# A nanobody against a RelE/ParE family toxin

The surface covered by this nanobody was mostly helical, a hydrophobic patch bordered by arginines, a lysine and several acidic side chains. It belonged to a type II toxin-antitoxin system RelE/ParE family toxin from Cytophagales.

Target sequence: MQKNLEYDVEFTFHAREDIREIVLWYRNEVEGLEDRFLISLKSSIDLIARNPTNYQVNFGVIRSILLNRFPYRVYYFIEEKVIKILAVIHLKRSPRYIRKRLK

Starting nanobody (VHH): DVQLQESGGGLVQAGGSLRLSCAASGSKFSFAIRGWWRQAPGKEREFVARINMLGYTDLADSVKGRFTISIDSAENTLALQMNRLKPEDTAVYYCFAKDGTEYWGQGTQVTVSS

A model of the two together, with the target as the first chain:
């Protein structure tokens, strides 16, 4: 019998604010584009949940995945059976900005 | 495969309330976007409400203040609370879910009598 072990996904306050700002921005640029962003984000989160240690370690235990078709990386870490989404940051942000966001 | 099933439709007098539910079955139970559309006789489907995976909602202007969209976390079912119903709300209501593929329910009839 297959054991039902899956990771729960949680978003920090700042990650939710990142996503909210991105969604509003794309909606204002092109109606419907925010939906495509959300679909890409969901796909990346599903990939993380399927194999959470498969992606690049950036800062200590923090890992990241690049979104398909959108210029953003999702930063996360794993705590027991929980995947914590820390930030969603544009690729053009400086390394210093990223370090500040991730500490 | 994914199947969506609506429930809670029916006949109600104007000013009344109904609560629609949508359950997902099959291989997938979470989606980037879920929502409701409706179609009155002789008209194209029109947007009613949607909710994303973070809980942010959008509602059509015609239903703002009267309808509320939500996800029941205990049963992972999509709900539409419809208050102060008007005859113009009469339609078949369709649940949808979107992830890279669009999924649609078969629809549930809501009839609001004056």
């Amino acid at each position: 019998m297959q054991k039902n072990l899956e990771y729960d996904v949680e978003f920090t306050f700042h990650a939710r604010e990142d996503i909210r700002e991105i969604v509003l921005w794309y909606r204002n640029e092109v109606e419907g584009l925010e939906d495509r962003f959300l679909i890409s984000l969901k796909s990346s989160i599903d990939l993380i949940a399927r194999n959470p240690t498969n992606y690049q370690v950036n800062f200590g235990v923090i890992r990241s995945i690049l979104l398909n078709r959108f210029p953003y990386r999702v930063y996360y870490f794993i705590e027991e059976k929980v995947i914590k989404i820390l930030a969603v940051i544009h690729l053009k942000r400086s390394p210093r900005y990223i370090r500040k966001r991730l500490k | 495969d994914v199947q969506l099933q609506e429930s809670g439709g029916g006949l109600v007098q104007a000013g009344g309330s109904l609560r629609l539910s949508c359950a997902a079955s099959g291989s997938k139970f979470s989606f980037a976007i879920r929502g409701w559309w409706r179609q009155a006789p002789g008209k194209e489907r029109e947007f009613v409400a949607r909710i994303n995976m973070l809980g942010y909602t959008d509602l059509a202007d015609s239903v703002k203040g009267r309808f509320t969209i939500s996800i029941d976390s205990a049963e992972n079912t999509l709900a539409l609370q419809m208050n102060r119903l008007k005859p113009e709300d009469t339609a078949v209501y369709y649940c949808f879910a979107k992830d890279g593929t669009e999924y649609w329910g078969q629809g549930t009839q809501v009839t609001v009598s004056s």

All structures and effects described here were computed predictions of the binding interface, not measurements. Residues are numbered sequentially along each chain, not by an antibody scheme. Every mutation was in the binder, and each mutant was built on and compared with the baseline, the best design up to that point.

## CDR1 and its neighbours along the target helix

A32->I was predicted to be strongly deleterious. In the baseline, this CDR1 alanine nestled against target L38, I39 and K42, whereas the mutant could not be placed reliably on the toxin. A branched isoleucine may have needed more room than the helix surface allowed.

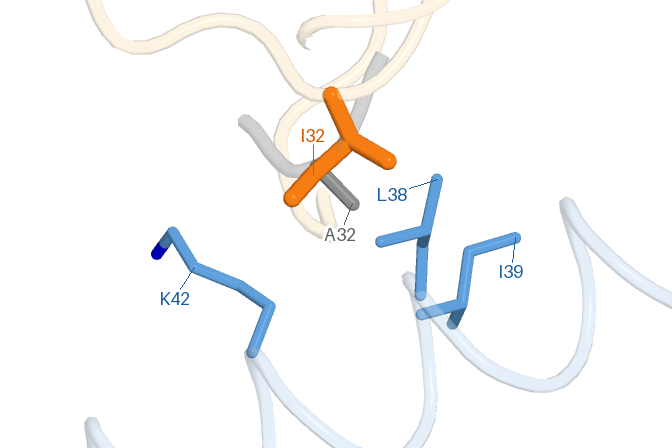
A32->I beside target L38, I39 and K42, with the old side chain in gray, the new one in orange and target residues in blue. Dashes in these pictures mark polar contacts in a single prediction; some don't hold up in repeat predictions, and the text doesn't count them.

With A32->I + M53->W, predicted affinity was again far lower. Binder M53, in CDR2, had rested on target L41 and K42, next to the alanine's site. No dependable complex emerged with both side chains enlarged, but A32->I had done that alone, so the tryptophan's effect remained unknown.

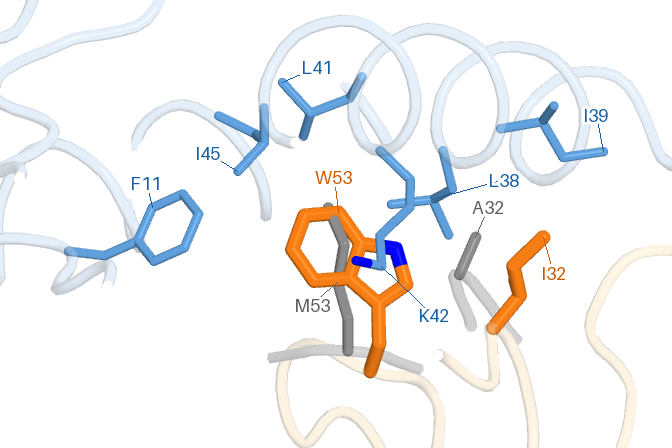
A32->I + M53->W among target F11, L38, I39, L41, K42 and I45.

The I33->K + D99->E mutant was much less likely to bind, by the model. Binder I33 had leaned on target D35, while D99 in CDR3 sat near the like-charged target D46. Lysine might in principle have paired with target D35, and glutamate kept the negative charge, but the binding geometry became too uncertain to tell which mutation did the harm.

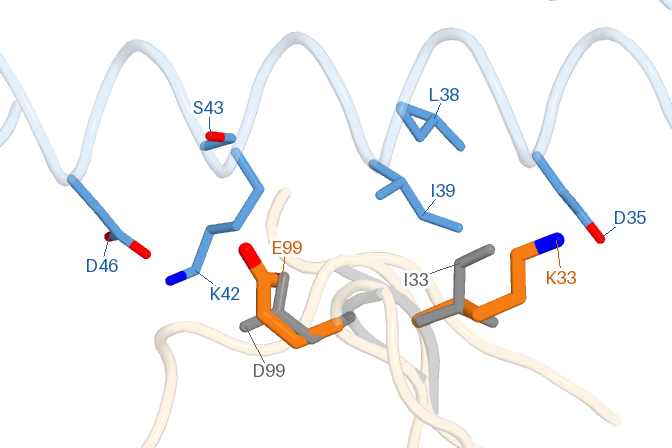
I33->K + D99->E laid onto the baseline pose, with target D35, L38, I39, K42, S43 and D46.

## Polar contacts around the hydrophobic patch

S30->G + Y56->K + D58->N was expected to be a much weaker binder. Binder S30 in CDR1 had hydrogen-bonded to target K42; in CDR2, Y56 had lain against target R20 and D58 had formed a salt bridge with target R27. The mutant had no trustworthy pose. Adding a positive charge and removing a negative one beside arginines was a plausible cause, though not an isolated one.

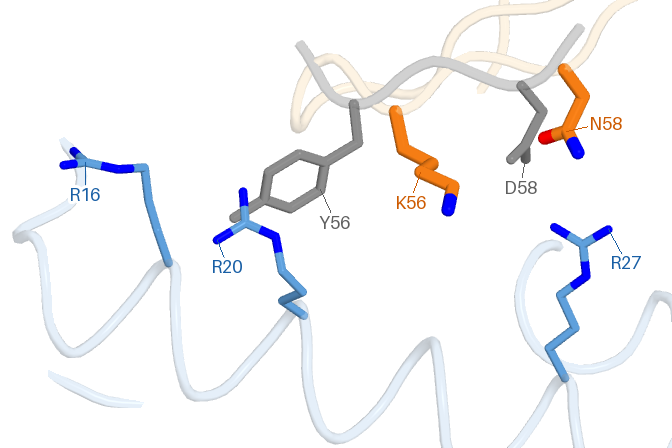
Y56->K + D58->N near target R16, R20 and R27.

Predicted affinity was also far lower for S30->I + A32->N + Y56->F. These mutations removed the serine hydroxyl that bonded to target K42, put a larger, polar group where alanine had met target L38 and I39, and took the hydroxyl off the ring beside target R20. The model found no convincing arrangement, and the effects could not be separated.

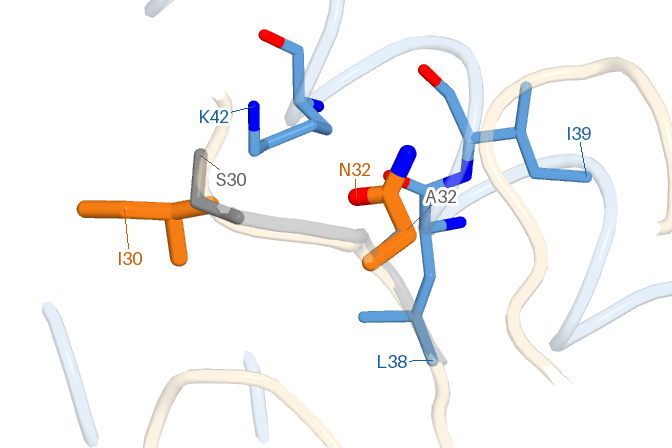
S30->I + A32->N superimposed on the baseline pose, with target L38, I39 and K42.

R50->S + D58->N + D99->N was predicted to be deleterious. Binder R50 in CDR2 had formed salt bridges with target E34 and D35, as had binder D58 with target R27. Neutral side chains would have eased the repulsion between binder R50 and target R27, and between binder D99 and target D46. The lost pairings presumably mattered more, although the mutant's pose was too doubtful to confirm it.

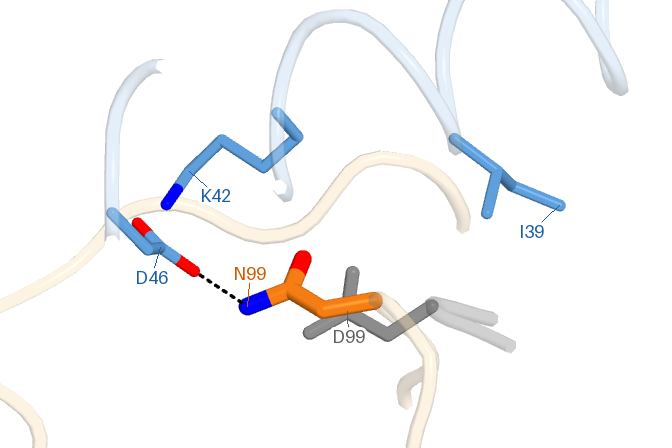
D99->N with target I39, K42 and D46.

## CDR2 and the target's arginine-rich helix

By the model, A32->S + L54->F was less likely to bind. Binder L54 had fitted against target F11, R16 and I19, with a backbone hydrogen bond to R16. Phenylalanine added bulk there, while serine brought polarity to the alanine's largely nonpolar site. Without a reliable complex, neither could be singled out.

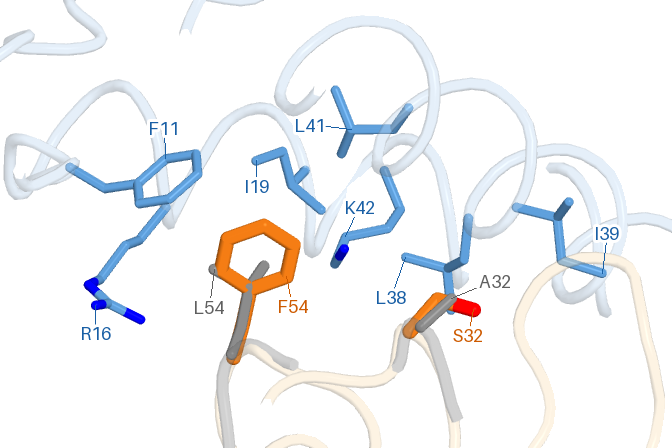
A32->S + L54->F among target F11, R16, I19, L38, I39, L41 and K42.

For Y56->E + G100->D, predicted affinity was higher. Where tyrosine had simply lain against target R20, glutamate formed a salt bridge with it. Binder position 100, in CDR3, only grazed target I39 before and after. The new charge pair was the more visible explanation, but neither mutation was tested alone, and both entered the baseline.

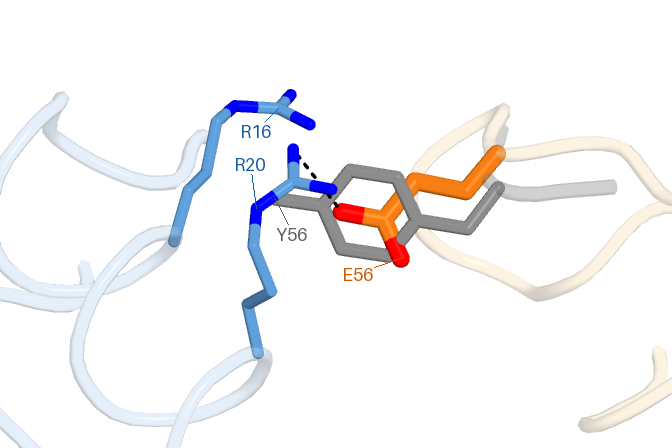
Y56->E beside target R16 and R20.

E56->D was predicted to be beneficial and was carried forward. Aspartate kept the salt bridge to target R20 and also packed against that residue. Since the charge was unchanged, the shorter side chain probably suited the spacing better.

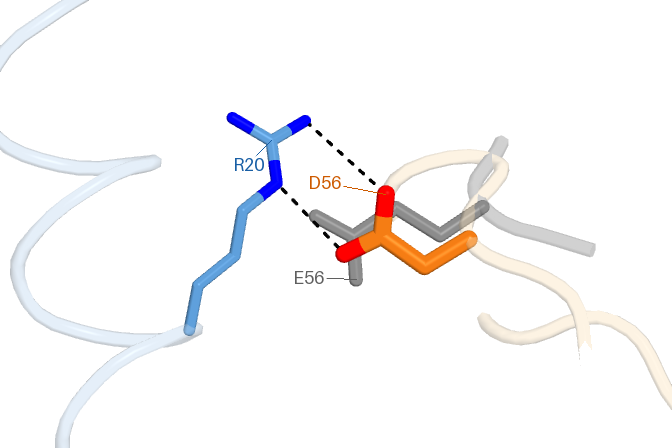
E56->D next to target R20.

L54->Y was expected to give a weaker binder. Tyrosine retained the contacts with target F11, R16 and I19 and reached R20 and L38, while binder M53 picked up target I45. However, the backbone hydrogen bond to target R16 disappeared, as did the packing of binder D56 against target R20. In this background the wider contact apparently did not repay those losses, and leucine stayed.

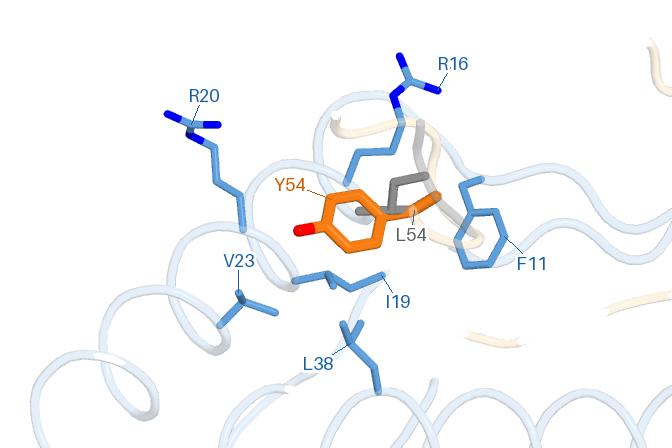
L54->Y surrounded by target F11, R16, I19, R20, V23 and L38.

## CDR1 and CDR3 near target K42 and D46

S30->W made predicted affinity far lower. It replaced the small hydroxyl-bearing side chain that bonded to target K42 with a large aromatic one. The model could no longer settle on a binding mode, leaving no new contacts to explain the drop.

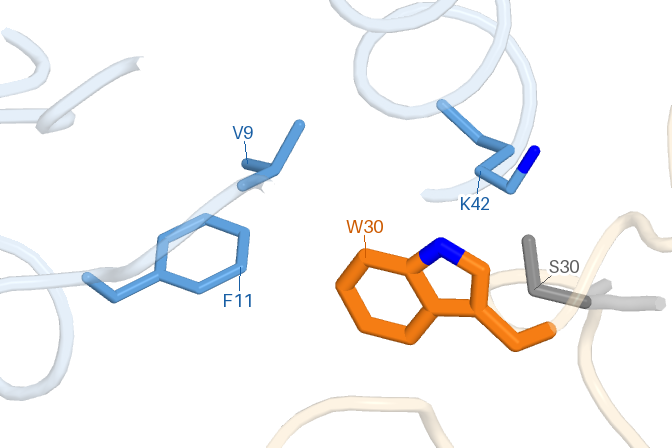
S30->W laid onto the baseline pose, with target V9, F11 and K42.

D99->I was predicted to be strongly deleterious. The aspartate had been close to target D46, so removing its charge might have relieved repulsion, yet isoleucine merely brushed target I39. Those contacts did not explain so large a loss. One possibility was that an acid also complemented the nearby target K42.

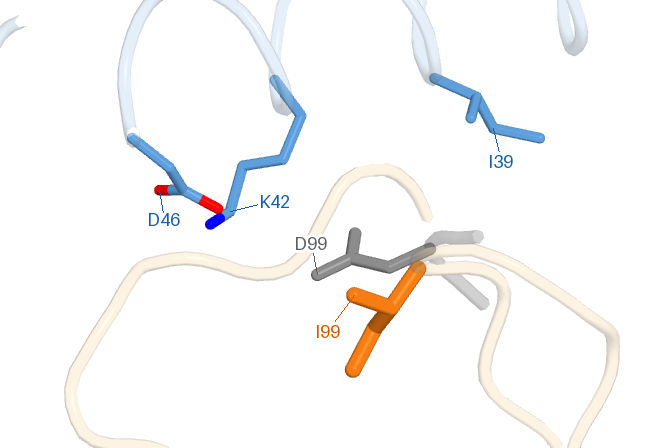
D99->I near target I39, K42 and D46.

The S30->W + L54->Y + K98->R mutant was much less likely to bind, by the model. In the current baseline, K98 of CDR3 formed a salt bridge with target D35 and lay along target I39. Arginine preserved that charge, but the accompanying mutations had each been unfavorable alone, and the combination yielded no credible complex.

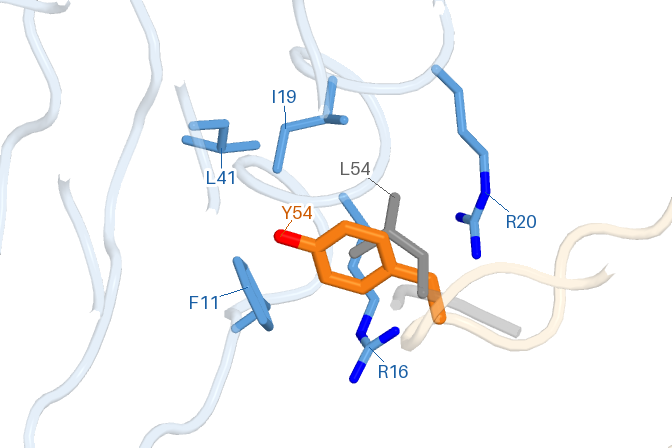
L54->Y overlaid on the baseline pose, with target F11, R16, I19, R20 and L41.

A much weaker binder was also expected from S30->Y + R50->H + D99->M. This mutant exchanged the serine at target K42 for a ring, put a shorter, mostly neutral histidine opposite target E34 and D35, and removed the acid near target D46. Its placement was uncertain, and any of these mutations could have contributed.

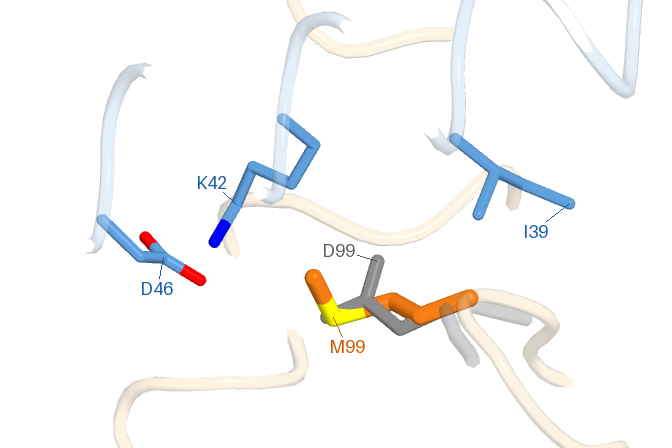
D99->M superimposed on the baseline pose, with target I39, K42 and D46.

## The charged cluster at target R27, E34 and D35

Predicted affinity was lower with S30->Y + L54->V + D58->P. Tyrosine packed against target K42 and made a backbone hydrogen bond to it. The smaller valine lost target F11 and R16, touching I19 and R20 and moving its backbone hydrogen bond to R20. Proline gave up the salt bridge to target R27, and binder D56 left target R20 to pair with R27 instead. Binder I33 gained target I39, and binder M53 traded target K42 for F11. This broad rearrangement could not be assigned to one mutation.

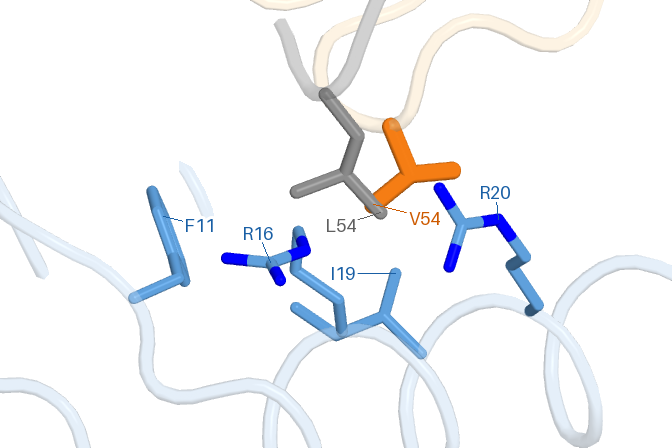
L54->V with target F11, R16, I19 and R20.

R50->L was predicted to be deleterious. Leucine made no lasting contact with the toxin, so the salt bridges to target E34 and D35 were gone. Binder D58 also lost its pairing with target R27. This suggested that binder R50 supported a wider charge network, worth more than the cost of sitting near another arginine.

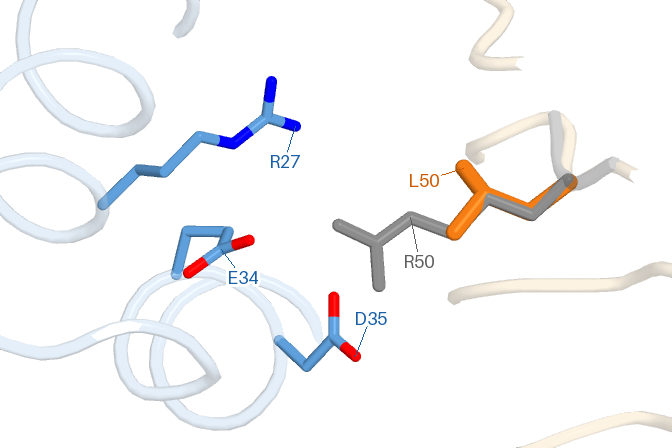
R50->L facing target R27, E34 and D35.

On its own, K98->R was predicted to be neutral. Arginine reproduced lysine's salt bridge with target D35 and its contact with target I39, so either long, positive side chain seemed to serve. The baseline kept lysine.

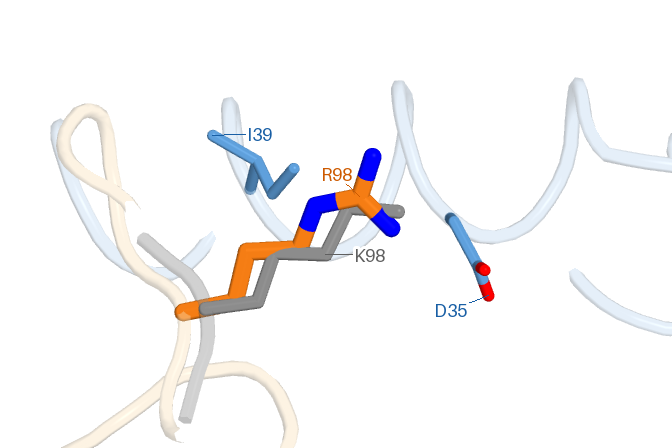
K98->R beside target D35 and I39.

## The hydrophobic patch and the adjoining strand

With S30->W + N52->M + L54->Y, predicted affinity was far higher, and the mutant became the baseline. Binder W30 lay against target V9, K42 and I45 and hydrogen-bonded to target D46. In CDR2, M52 touched target L38 as asparagine had, but with a nonpolar side chain, while Y54 spread across target F11, R16, I19, R20, V23 and L38. Binder K28 gained a salt bridge to target D8, and binder D99 came to rest against target K42.

S30->W and L54->Y had been unfavorable separately, and together alongside K98->R. Methionine may have helped the rings settle onto the hydrophobic surface, but N52->M was never tested alone, so the gain belonged to the combination.

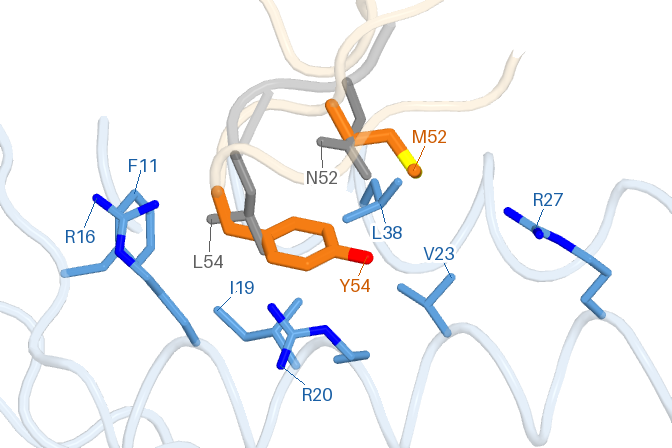
N52->M + L54->Y among target F11, R16, I19, R20, V23, R27 and L38.

## The whole interface

The best design overall carried S30->W + N52->M + L54->Y + Y56->D + G100->D. Its interface was predicted with confidence, and it was expected to be a much stronger binder than the starting nanobody.

Final sequence: DVQLQESGGGLVQAGGSLRLSCAASGSKFWFAIRGWWRQAPGKEREFVARIMMYGDTDLADSVKGRFTISIDSAENTLALQMNRLKPEDTAVYYCFAKDDTEYWGQGTQVTVSS

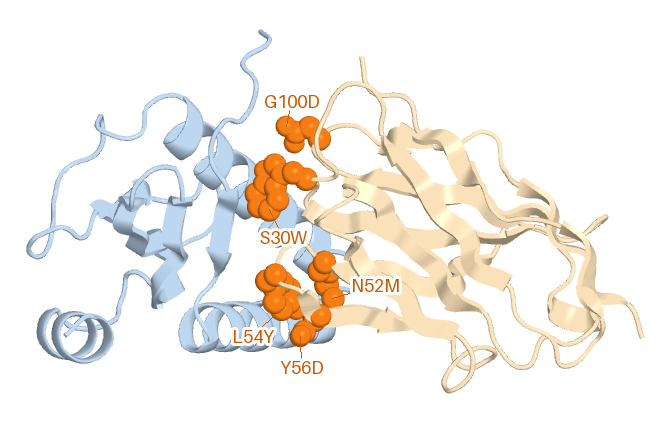
The whole final complex, with the target in pale blue, the binder in pale orange and side chains that differ from the start as orange spheres.

The predictions favored broad coverage of the target's hydrophobic surface by binder W30, M52 and Y54, introduced as a set, with M53 and I33 retained beside them. They favored a small alanine at binder position 32, against target L38, I39 and K42. Around this core they favored complementary charges on the binder: an acid at 56, preferably aspartate, for target R20; aspartate at 58 for target R27; arginine at 50 for target E34 and D35; and lysine or arginine at 98 for target D35. Binder D99 and K28 completed the rim, pairing with target K42 and D8 in the final complex.

The changes to avoid, by the model, were extra bulk at binder position 32, a large ring at 30 or 54 without the accompanying mutations, and hydrophobic replacements for binder R50 or D99, even where a nearby like charge made those residues look dispensable.